# Tuning a nanobody against a bacterial deazaflavin-dependent oxidoreductase

Target sequence: MQERTVPQEPPYLYLTTTGRRSGRPHQIEIWFTTHEGRCFVISERAESADWVRNLRREPRVTISVGSRDAAPIAARARVLAAGRERALWDAVRARSVEKYGWGDGLVVEIEPSAER

Starting nanobody: QVQLVESGGGLVQAGGTLKLSCAASGSIASIGELAWYRQAPGKQRELVASIFINGNTYYADSVKGRFTISKDNAENTLYLRMNSLKPEDTAVYYCKANPSPGVSEDAYWGQGTQVTVSS

In silico complex, binder last:
């Protein structure tokens, strides 16, 4: 009897933001973690990253988990406030260190949209 | 900036073994992640395996148990050992180095090496 295999969480999320100047979709391949059923990404360049600037202007984003061909999921992004959300901030960064060996950056929560 | 050159591809019979190498022009010790991708004709490039700075690895389901990613920091070389090869493994294999953690926008790519698996 074969042991049941638990799927390994894939390393990449494909995040589509709206270009803040062009208005066009920009998809990037990005590390992600999950914590308490929510998806998180981290920016090394913090606020200076184009994808962060894009999602600050237009927080509605699309994500595909694990593959560019995965069914796209509409979502909303928000930048965490390190001071007011310290526990969540620290937990997400620690999870990223466990997964990838790095977590030192600006934390962004990506929450799939409940409404269509 | 890092230049990447893949080698070790070729024609092999099903069930065979190949070892791919990706030589980097600079240090890979502090690179956030290294990975192998592949692209078969008419298909999009797909992830095969990743290795991160902490040594953790990820494998696509289609290659788990058959392929092993590894790196040698002293030689600045990424490897992919491919066992039990199948015709569906036929593709151009690309090495990726992402020097920045978190996002692949600044990743470097090799030119690719062809692997052909015949039945």
């Amino acid at each position: 009897m074969q042991e049941r295999t638990v799927p390994q969480e894939p390393p990449y999320l494909y995040l589509t933001t709206t270009g803040r100047r062009s208005g066009r979709p920009h998809q990037i391949e990005i590390w992600f973690t999950t914590h308490e059923g929510r998806c998180f990404v981290i920016s090394e360049r913090a606020e200076s990253a184009d994808w962060v600037r894009n999602l600050r202007r237009e927080p509605r984003v699309t994500i595909s988990v694990g593959s560019r061909d995965a069914a796209p999921i509409a979502a909303r992004a928000r930048v965490l406030a390190a001071g007011r959300e310290r526990a969540l901030w620290d937990a997400v960064r620690a999870r990223s260190v466990e997964k990838y060996g790095w977590g030192d950056g600006l934390v962004v929560e990506i929450e799939p949209s409940a409404e269509r | 900036q890092v230049q990447l050159v893949e080698s070790g591809g070729g024609l092999v019979q099903a069930g065979g073994t190949l070892k791919l190498s990706c030589a980097a022009s600079g240090s890979i010790a502090s690179i956030g992640e290294l990975a192998w991708y592949r692209q078969a004709p008419g298909k999009q490039r797909e992830l095969v395996a990743s290795i991160f700075i902490n040594g953790n690895t990820y494998y696509a389901d289609s290659v788990k148990g058959r392929f092993t990613i590894s790196k040698d920091n002293a030689e600045n070389t990424l490897y992919l050992r491919m066992n039990s090869l199948k015709p569906e493994d036929t593709a151009v294999y690309y090495c990726k180095a992402n020097p920045s953690p978190g996002v692949s926008e600044d990743a470097y790519w090799g030119q690719g090496t062809q692997v052909t698996v015949s039945s």

The target belongs to the nitroreductase family. The site includes its I28–I30 strand, the adjoining W31, the Q8–Y12 loop, E44, and a helix end and loop spanning V97–W102. The binder's CDR3 loop lies along the strand, CDR2 covers the helix end, and CDR1 reaches target Y12 and W31. Numbering is sequential along each chain and follows no antibody scheme.

All structures and outcomes here are computed predictions, untested by experiment. Each round is compared with the parent, the best design so far, and every substitution is in the binder.

## Round 1

Problem: State whether S100->D/S104->D/E105->D is favourable or unfavourable for predicted binding.

Solution: Strongly unfavourable in the model, so the parent stays. Binder S104 hydrogen-bonds to target E29 through both backbone and side chain, whereas D104 brings a like charge beside it. Binder D100 similarly faces target E44, and D105 loses the packing against target I28. Repulsion between acids is a likely cause.

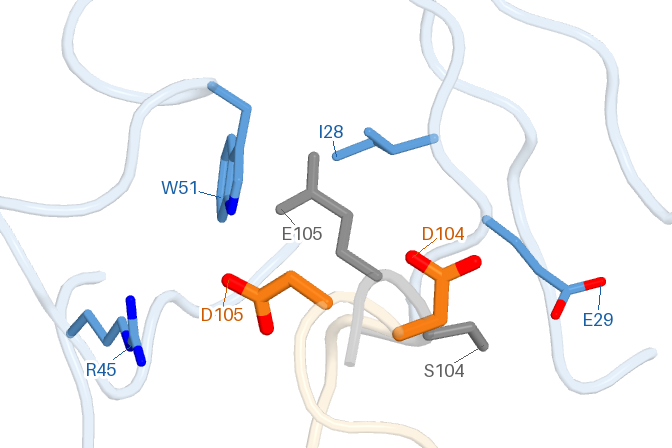
S104->D/E105->D near target I28, E29, R45 and W51, with old side chains gray, new ones orange and target residues blue. Throughout, dashed lines are the polar contacts of just the one model drawn; a bond that most other predictions lack is treated as absent in the text.

## Round 2

Problem: Is any binding penalty expected from P101->Y?

Solution: None; it is a predicted bonus, and the variant becomes the parent. Like proline, this CDR3 tyrosine rests against target W31, E44 and W102, but it adds a backbone hydrogen bond to E44. Binder Y37 also gains a bond to target Y12. Proline lacks a backbone NH, so replacing it may help in this setting.

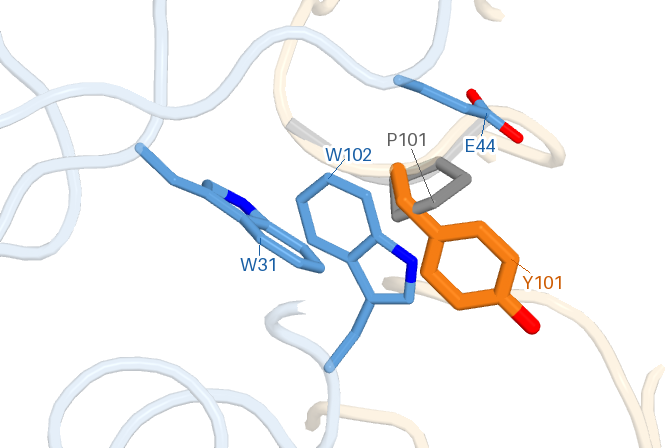
P101->Y with target W31, E44 and W102.

## Round 3

Problem: Does the V103->L/S104->L variant show enhanced predicted affinity over the parent?

Solution: Yes, enhanced in the model, and both leucines carry forward. Binder L104 keeps the backbone bond to target E29 and trades serine's side-chain bond for packing that extends to target Y12 and I30. Binder position 103 shifts from target I30 and W51 to I28. Burying more nonpolar surface plausibly helps, though neither leucine is tested alone.

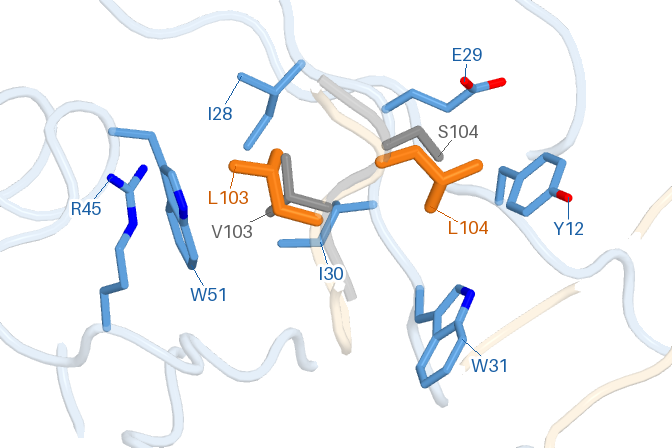
V103->L/S104->L with target Y12, I28, E29, I30 and W51.

## Round 4

Problem: True or false: E105->D would boost the binder's predicted affinity.

Solution: False; computed affinity stays about level, and the parent is kept. In this parent, binder E105 forms a salt bridge with target R45. The shorter aspartate finds no lasting partner, which suggests that the bridge contributes little.

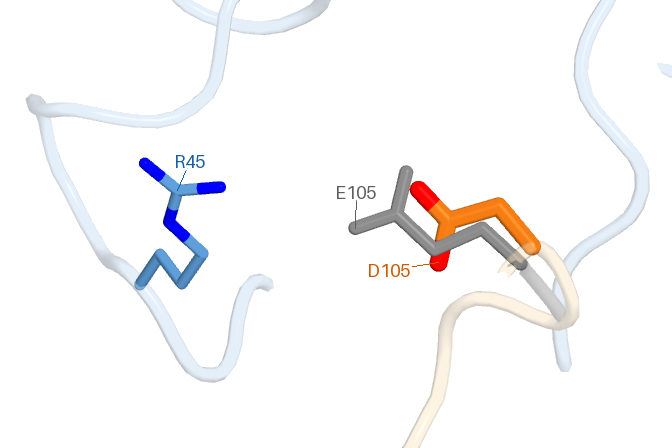
E105->D beside target R45.

## Round 5

Problem: What does N54->Y do to modelled affinity?

Solution: It leaves the prediction essentially unchanged, so the parent stands. In CDR2, N54 hydrogen-bonds to the backbone of target V97 and E98 and lies against target Y100 and G101. Tyrosine retains only the G101 contact, while binder L47 gains one with target P11. The contacts do not explain why the losses cost so little.

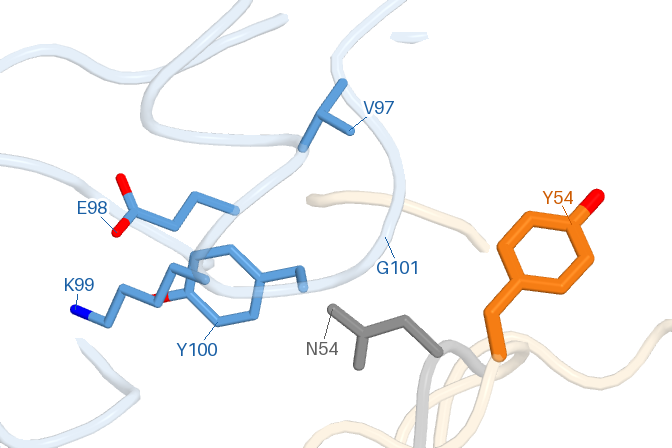
N54->Y beside target V97–G101.

## Round 6

Problem: True or false: with E33->D/G102->S, the binder is no longer predicted to bind as well as the parent.

Solution: False; it is predicted to bind about as well, and the parent remains. Binder D33 preserves the CDR1 hydrogen bonds to target Y12 and W31. Binder S102 keeps glycine's backbone bond to target W31, adding packing against target W31 and W102 and a bond to the backbone of target I42. These extra contacts bring no net gain.

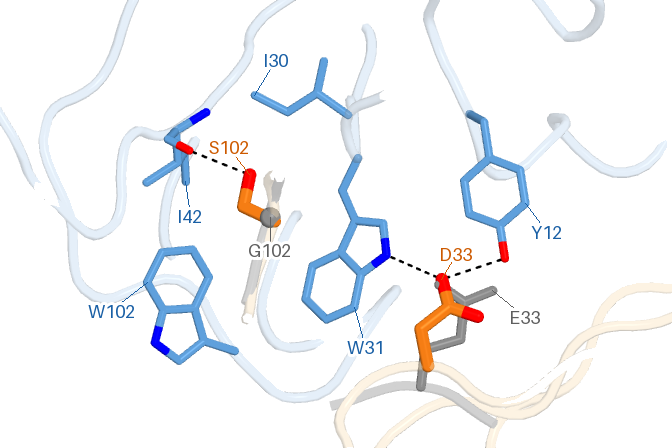
E33->D/G102->S with target Y12, W31, I42 and W102.

## Round 7

Problem: Is F52->P/L104->H favourable or unfavourable for predicted binding?

Solution: Very unfavourable in the model, and the pair is dropped. Binder P52 loses phenylalanine's reach to target P11, and proline may strain CDR2. Binder H104 gains hydrogen bonds to target E29 and W31 but leaves target I30, while binder E33 loses its own bond to W31. Either substitution could be responsible.

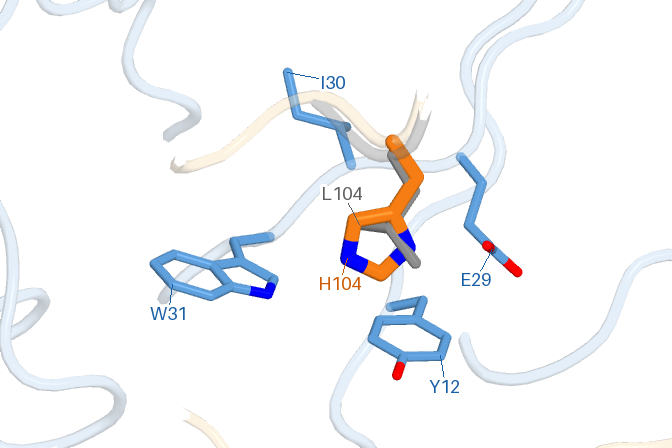
L104->H among target Y12, E29, I30 and W31.

## Round 8

Problem: Does Y101->P/L103->P/L104->N carry any predicted binding penalty?

Solution: Yes, a large computed penalty, so the parent stays. Binder P101 loses target E44, and N104 exchanges packing against target Y12 and I30 for a hydrogen bond to E29. Although binder P103 adds contacts with target I30 and W51, the backbone bond from binder G102 to target W31 disappears. Two prolines flanking that glycine may constrain the loop too much.

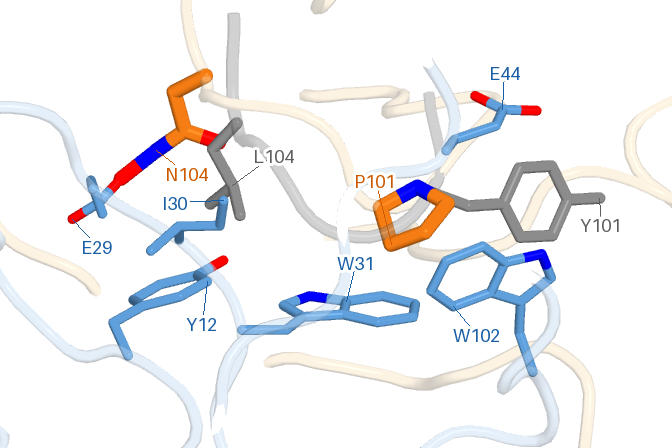
Y101->P/L104->N with target Y12, E29, I30, W31 and E44.

## Round 9

Problem: Is the G32->H/F52->I variant expected to have enhanced affinity over the parent?

Solution: No, predicted affinity is sharply diminished, and neither substitution is kept. Binder position 32 only grazes target W31, before and after. Binder I52 holds target W31 and Y100 but loses P11, and its neighbour I53 lets go of target G101. A branched side chain may seat CDR2 less well, although histidine could share the blame.

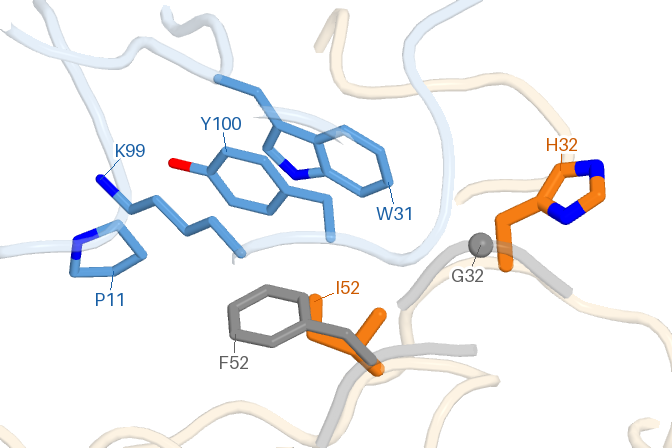
G32->H/F52->I with target P11, W31, K99 and Y100.

## Round 10

Problem: True or false: N56->E would raise the binder's computed affinity.

Solution: False; predicted affinity holds roughly steady, and the parent is unchanged. Binder N56 hydrogen-bonds to the backbone of target E98 and K99, which glutamate merely brushes. No salt bridge to the lysine appears, and the original bonds seem dispensable.

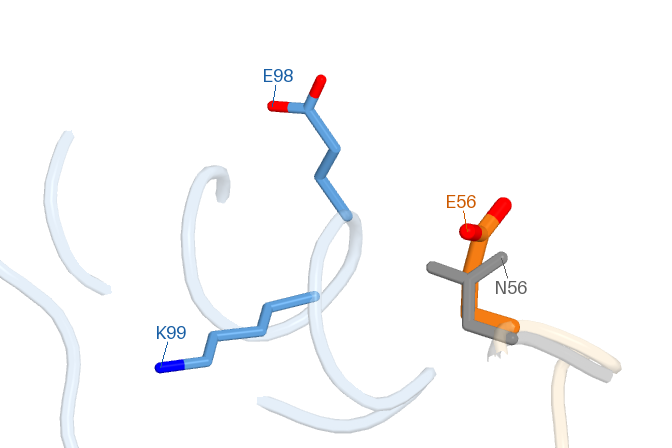
N56->E beside target E98 and K99.

## Round 11

Problem: Say what Y101->P/L104->G does to predicted affinity.

Solution: It lowers modelled affinity greatly, so the parent stands. Binder P101 loses its contact with target W31 and its backbone bond to target E44. Binder G104 gives up leucine's packing and the backbone bond to target E29. Glycine probably leaves a gap and loosens CDR3, but its effect cannot be separated from proline's.

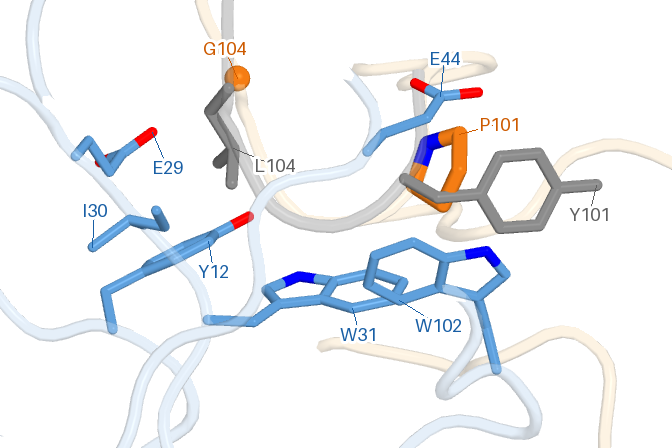
Y101->P/L104->G with target Y12, E29, I30, W31 and E44.

## Round 12

Problem: True or false: with F52->L/I53->V/N54->Q, modelled binding is no longer as good as the parent's.

Solution: True, it is predicted to bind far less well, and the variant is set aside. Binder L52 loses target P11, the smaller V53 loses target G101, and Q54 loses target Y100 along with the bonds to the helix backbone. Together, the changes appear to loosen CDR2's fit.

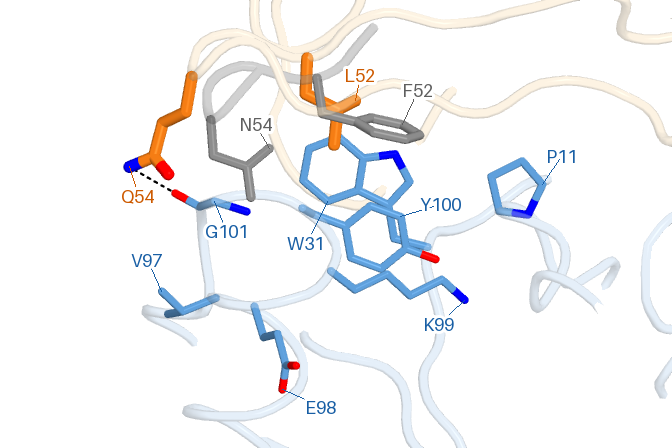
F52->L/N54->Q with target P11, W31 and V97–G101.

## Round 13

Problem: Any predicted binding penalty from K96->Y/L103->Y?

Solution: Yes, the model gives a penalty, and the parent is retained. Binder K96 hardly reaches target E29, and Y96 makes no stable contact. Binder Y103 replaces packing against target I28 with glancing contacts, while binder L104 slips off target I30. The added bulk may displace CDR3 from the strand.

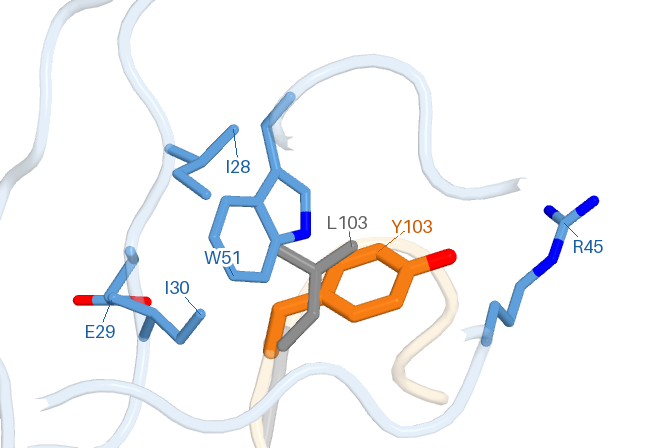
L103->Y with target I28, E29, I30, R45 and W51.

## Round 14

Problem: Does E33->W/S100->T/L104->M enhance computed affinity over the parent?

Solution: No, predicted affinity is much diminished, so nothing carries forward. Binder W33 still meets target Y12 but loses the hydrogen bonds to target Y12 and W31. Binder F52 also loses W31, while M104 swaps target I30 for it. Binder position 100 remains peripheral. Losing the acid's bonds is a plausible cause, though it is not isolated.

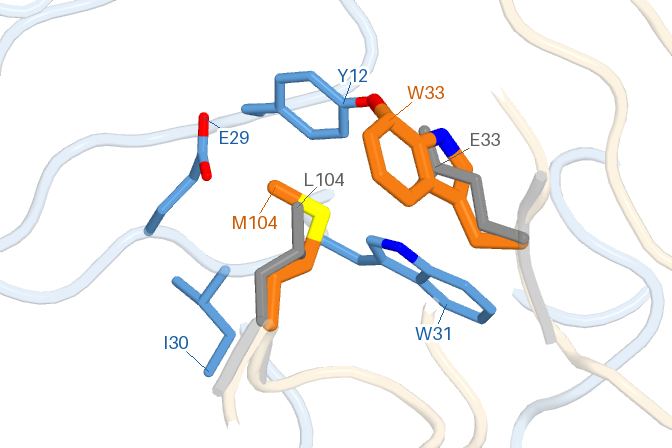
E33->W/L104->M with target Y12, E29, I30 and W31.

## Round 15

Problem: True or false: N54->T would increase predicted affinity.

Solution: False; computed affinity falls steeply, and the parent stays. Binder T54 keeps only target G101, and binder N56 loses its bond to target K99. Tyrosine shares those losses at no evident cost in round 5, so they cannot fully explain this result. One difference is that binder T57 now loses its backbone bond to target Q8, hinting that threonine's branching near the backbone disturbs the loop.

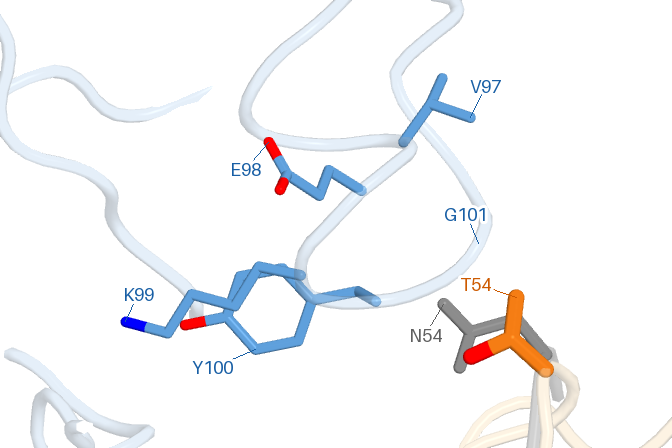
N54->T beside target V97–G101.

## Round 16

Problem: True or false: F52->W/N54->E/G102->L would boost modelled affinity.

Solution: False; predicted affinity drops a long way, and the variant is discarded. In the parent, these positions engage target P11, W31 and the helix end. The model cannot place the variant reliably, so its contacts are unknown. Crowding by three larger side chains is only a guess.

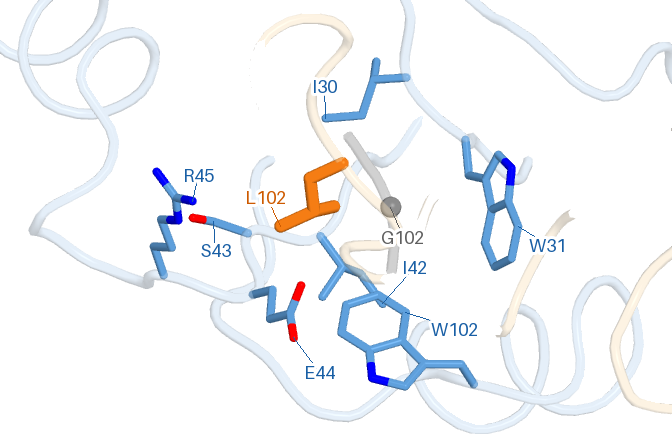
G102->L with target W31, I42, E44 and W102.

## Round 17

Problem: What does G32->P/S100->N/Y101->F do to expected affinity?

Solution: It raises predicted affinity, and all three substitutions join the parent. Binder P32 settles against target W31, which glycine only skims. Binder F101 keeps all of tyrosine's contacts, suggesting the hydroxyl is unnecessary, and N100 scarcely meets target E44. The new CDR1 packing may explain the gain, but no variant tests it alone.

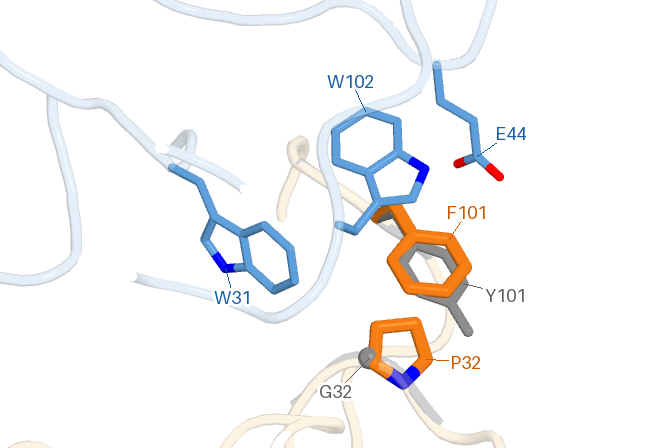
G32->P/Y101->F with target W31, E44 and W102.

## Round 18

Problem: True or false: with F101->P, the binder is no longer expected to bind as well as the parent.

Solution: False; predicted binding is about as good, and the parent keeps F101. Proline still contacts target W31, E44 and W102 but lacks the backbone bond to E44. New packing by binder L47 against target P11 and binder L103 against target W51 may compensate. Set beside round 2, this suggests that the value of replacing proline depends on the surrounding residues.

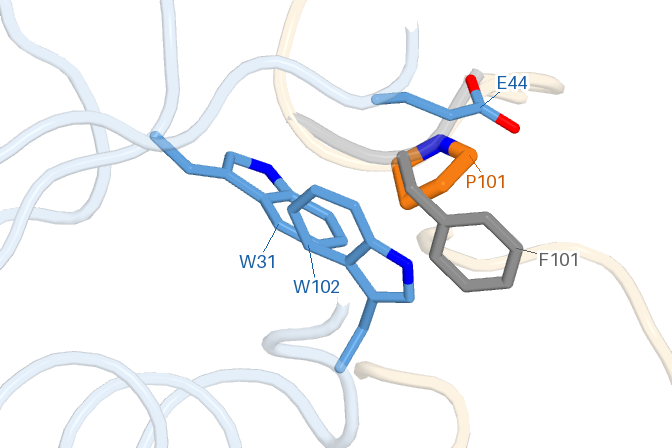
F101->P with target W31, E44 and W102.

## What this target wants from a binder

The best design comes from round 17. It carries G32->P/S100->N/P101->F/V103->L/S104->L relative to the start and is predicted to bind far better.

Final sequence: QVQLVESGGGLVQAGGTLKLSCAASGSIASIPELAWYRQAPGKQRELVASIFINGNTYYADSVKGRFTISKDNAENTLYLRMNSLKPEDTAVYYCKANPNFGLLEDAYWGQGTQVTVSS

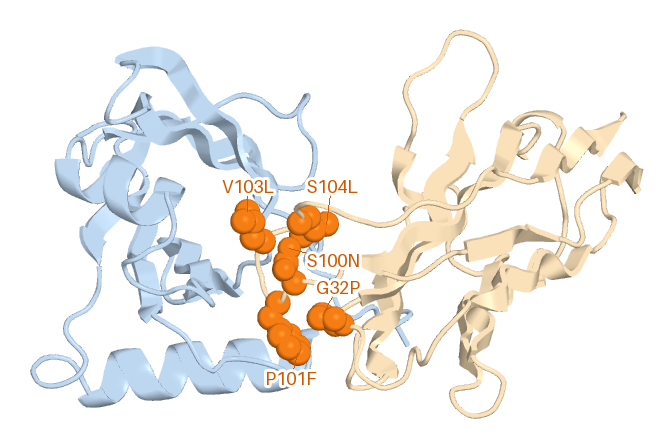
The final complex, with the target pale blue, the binder pale orange and side chains that differ from the start as orange spheres.

The predictions favour nonpolar packing around target Y12, W31 and the strand, supported by backbone hydrogen bonds. In CDR3, that means leucines at 103 and 104, with the backbones of 102 and 104 paired to target W31 and E29. An aromatic ring suits binder position 101, although proline does about as well in the final setting.

Elsewhere in the binder, they favour an acid at 33 to bond with target Y12 and W31, phenylalanine at 52 against target W31 and Y100, and possibly proline at 32. Binder position 54 accepts asparagine or tyrosine but not threonine, while N56->E and E105->D make little difference.

The predictions argue against placing acids at binder positions 100 and 104, beside target E44 and E29. They also disfavour polar residues or glycine in place of binder L104, and every tested replacement of binder F52. These warnings come from combined substitutions, so each position's share remains uncertain.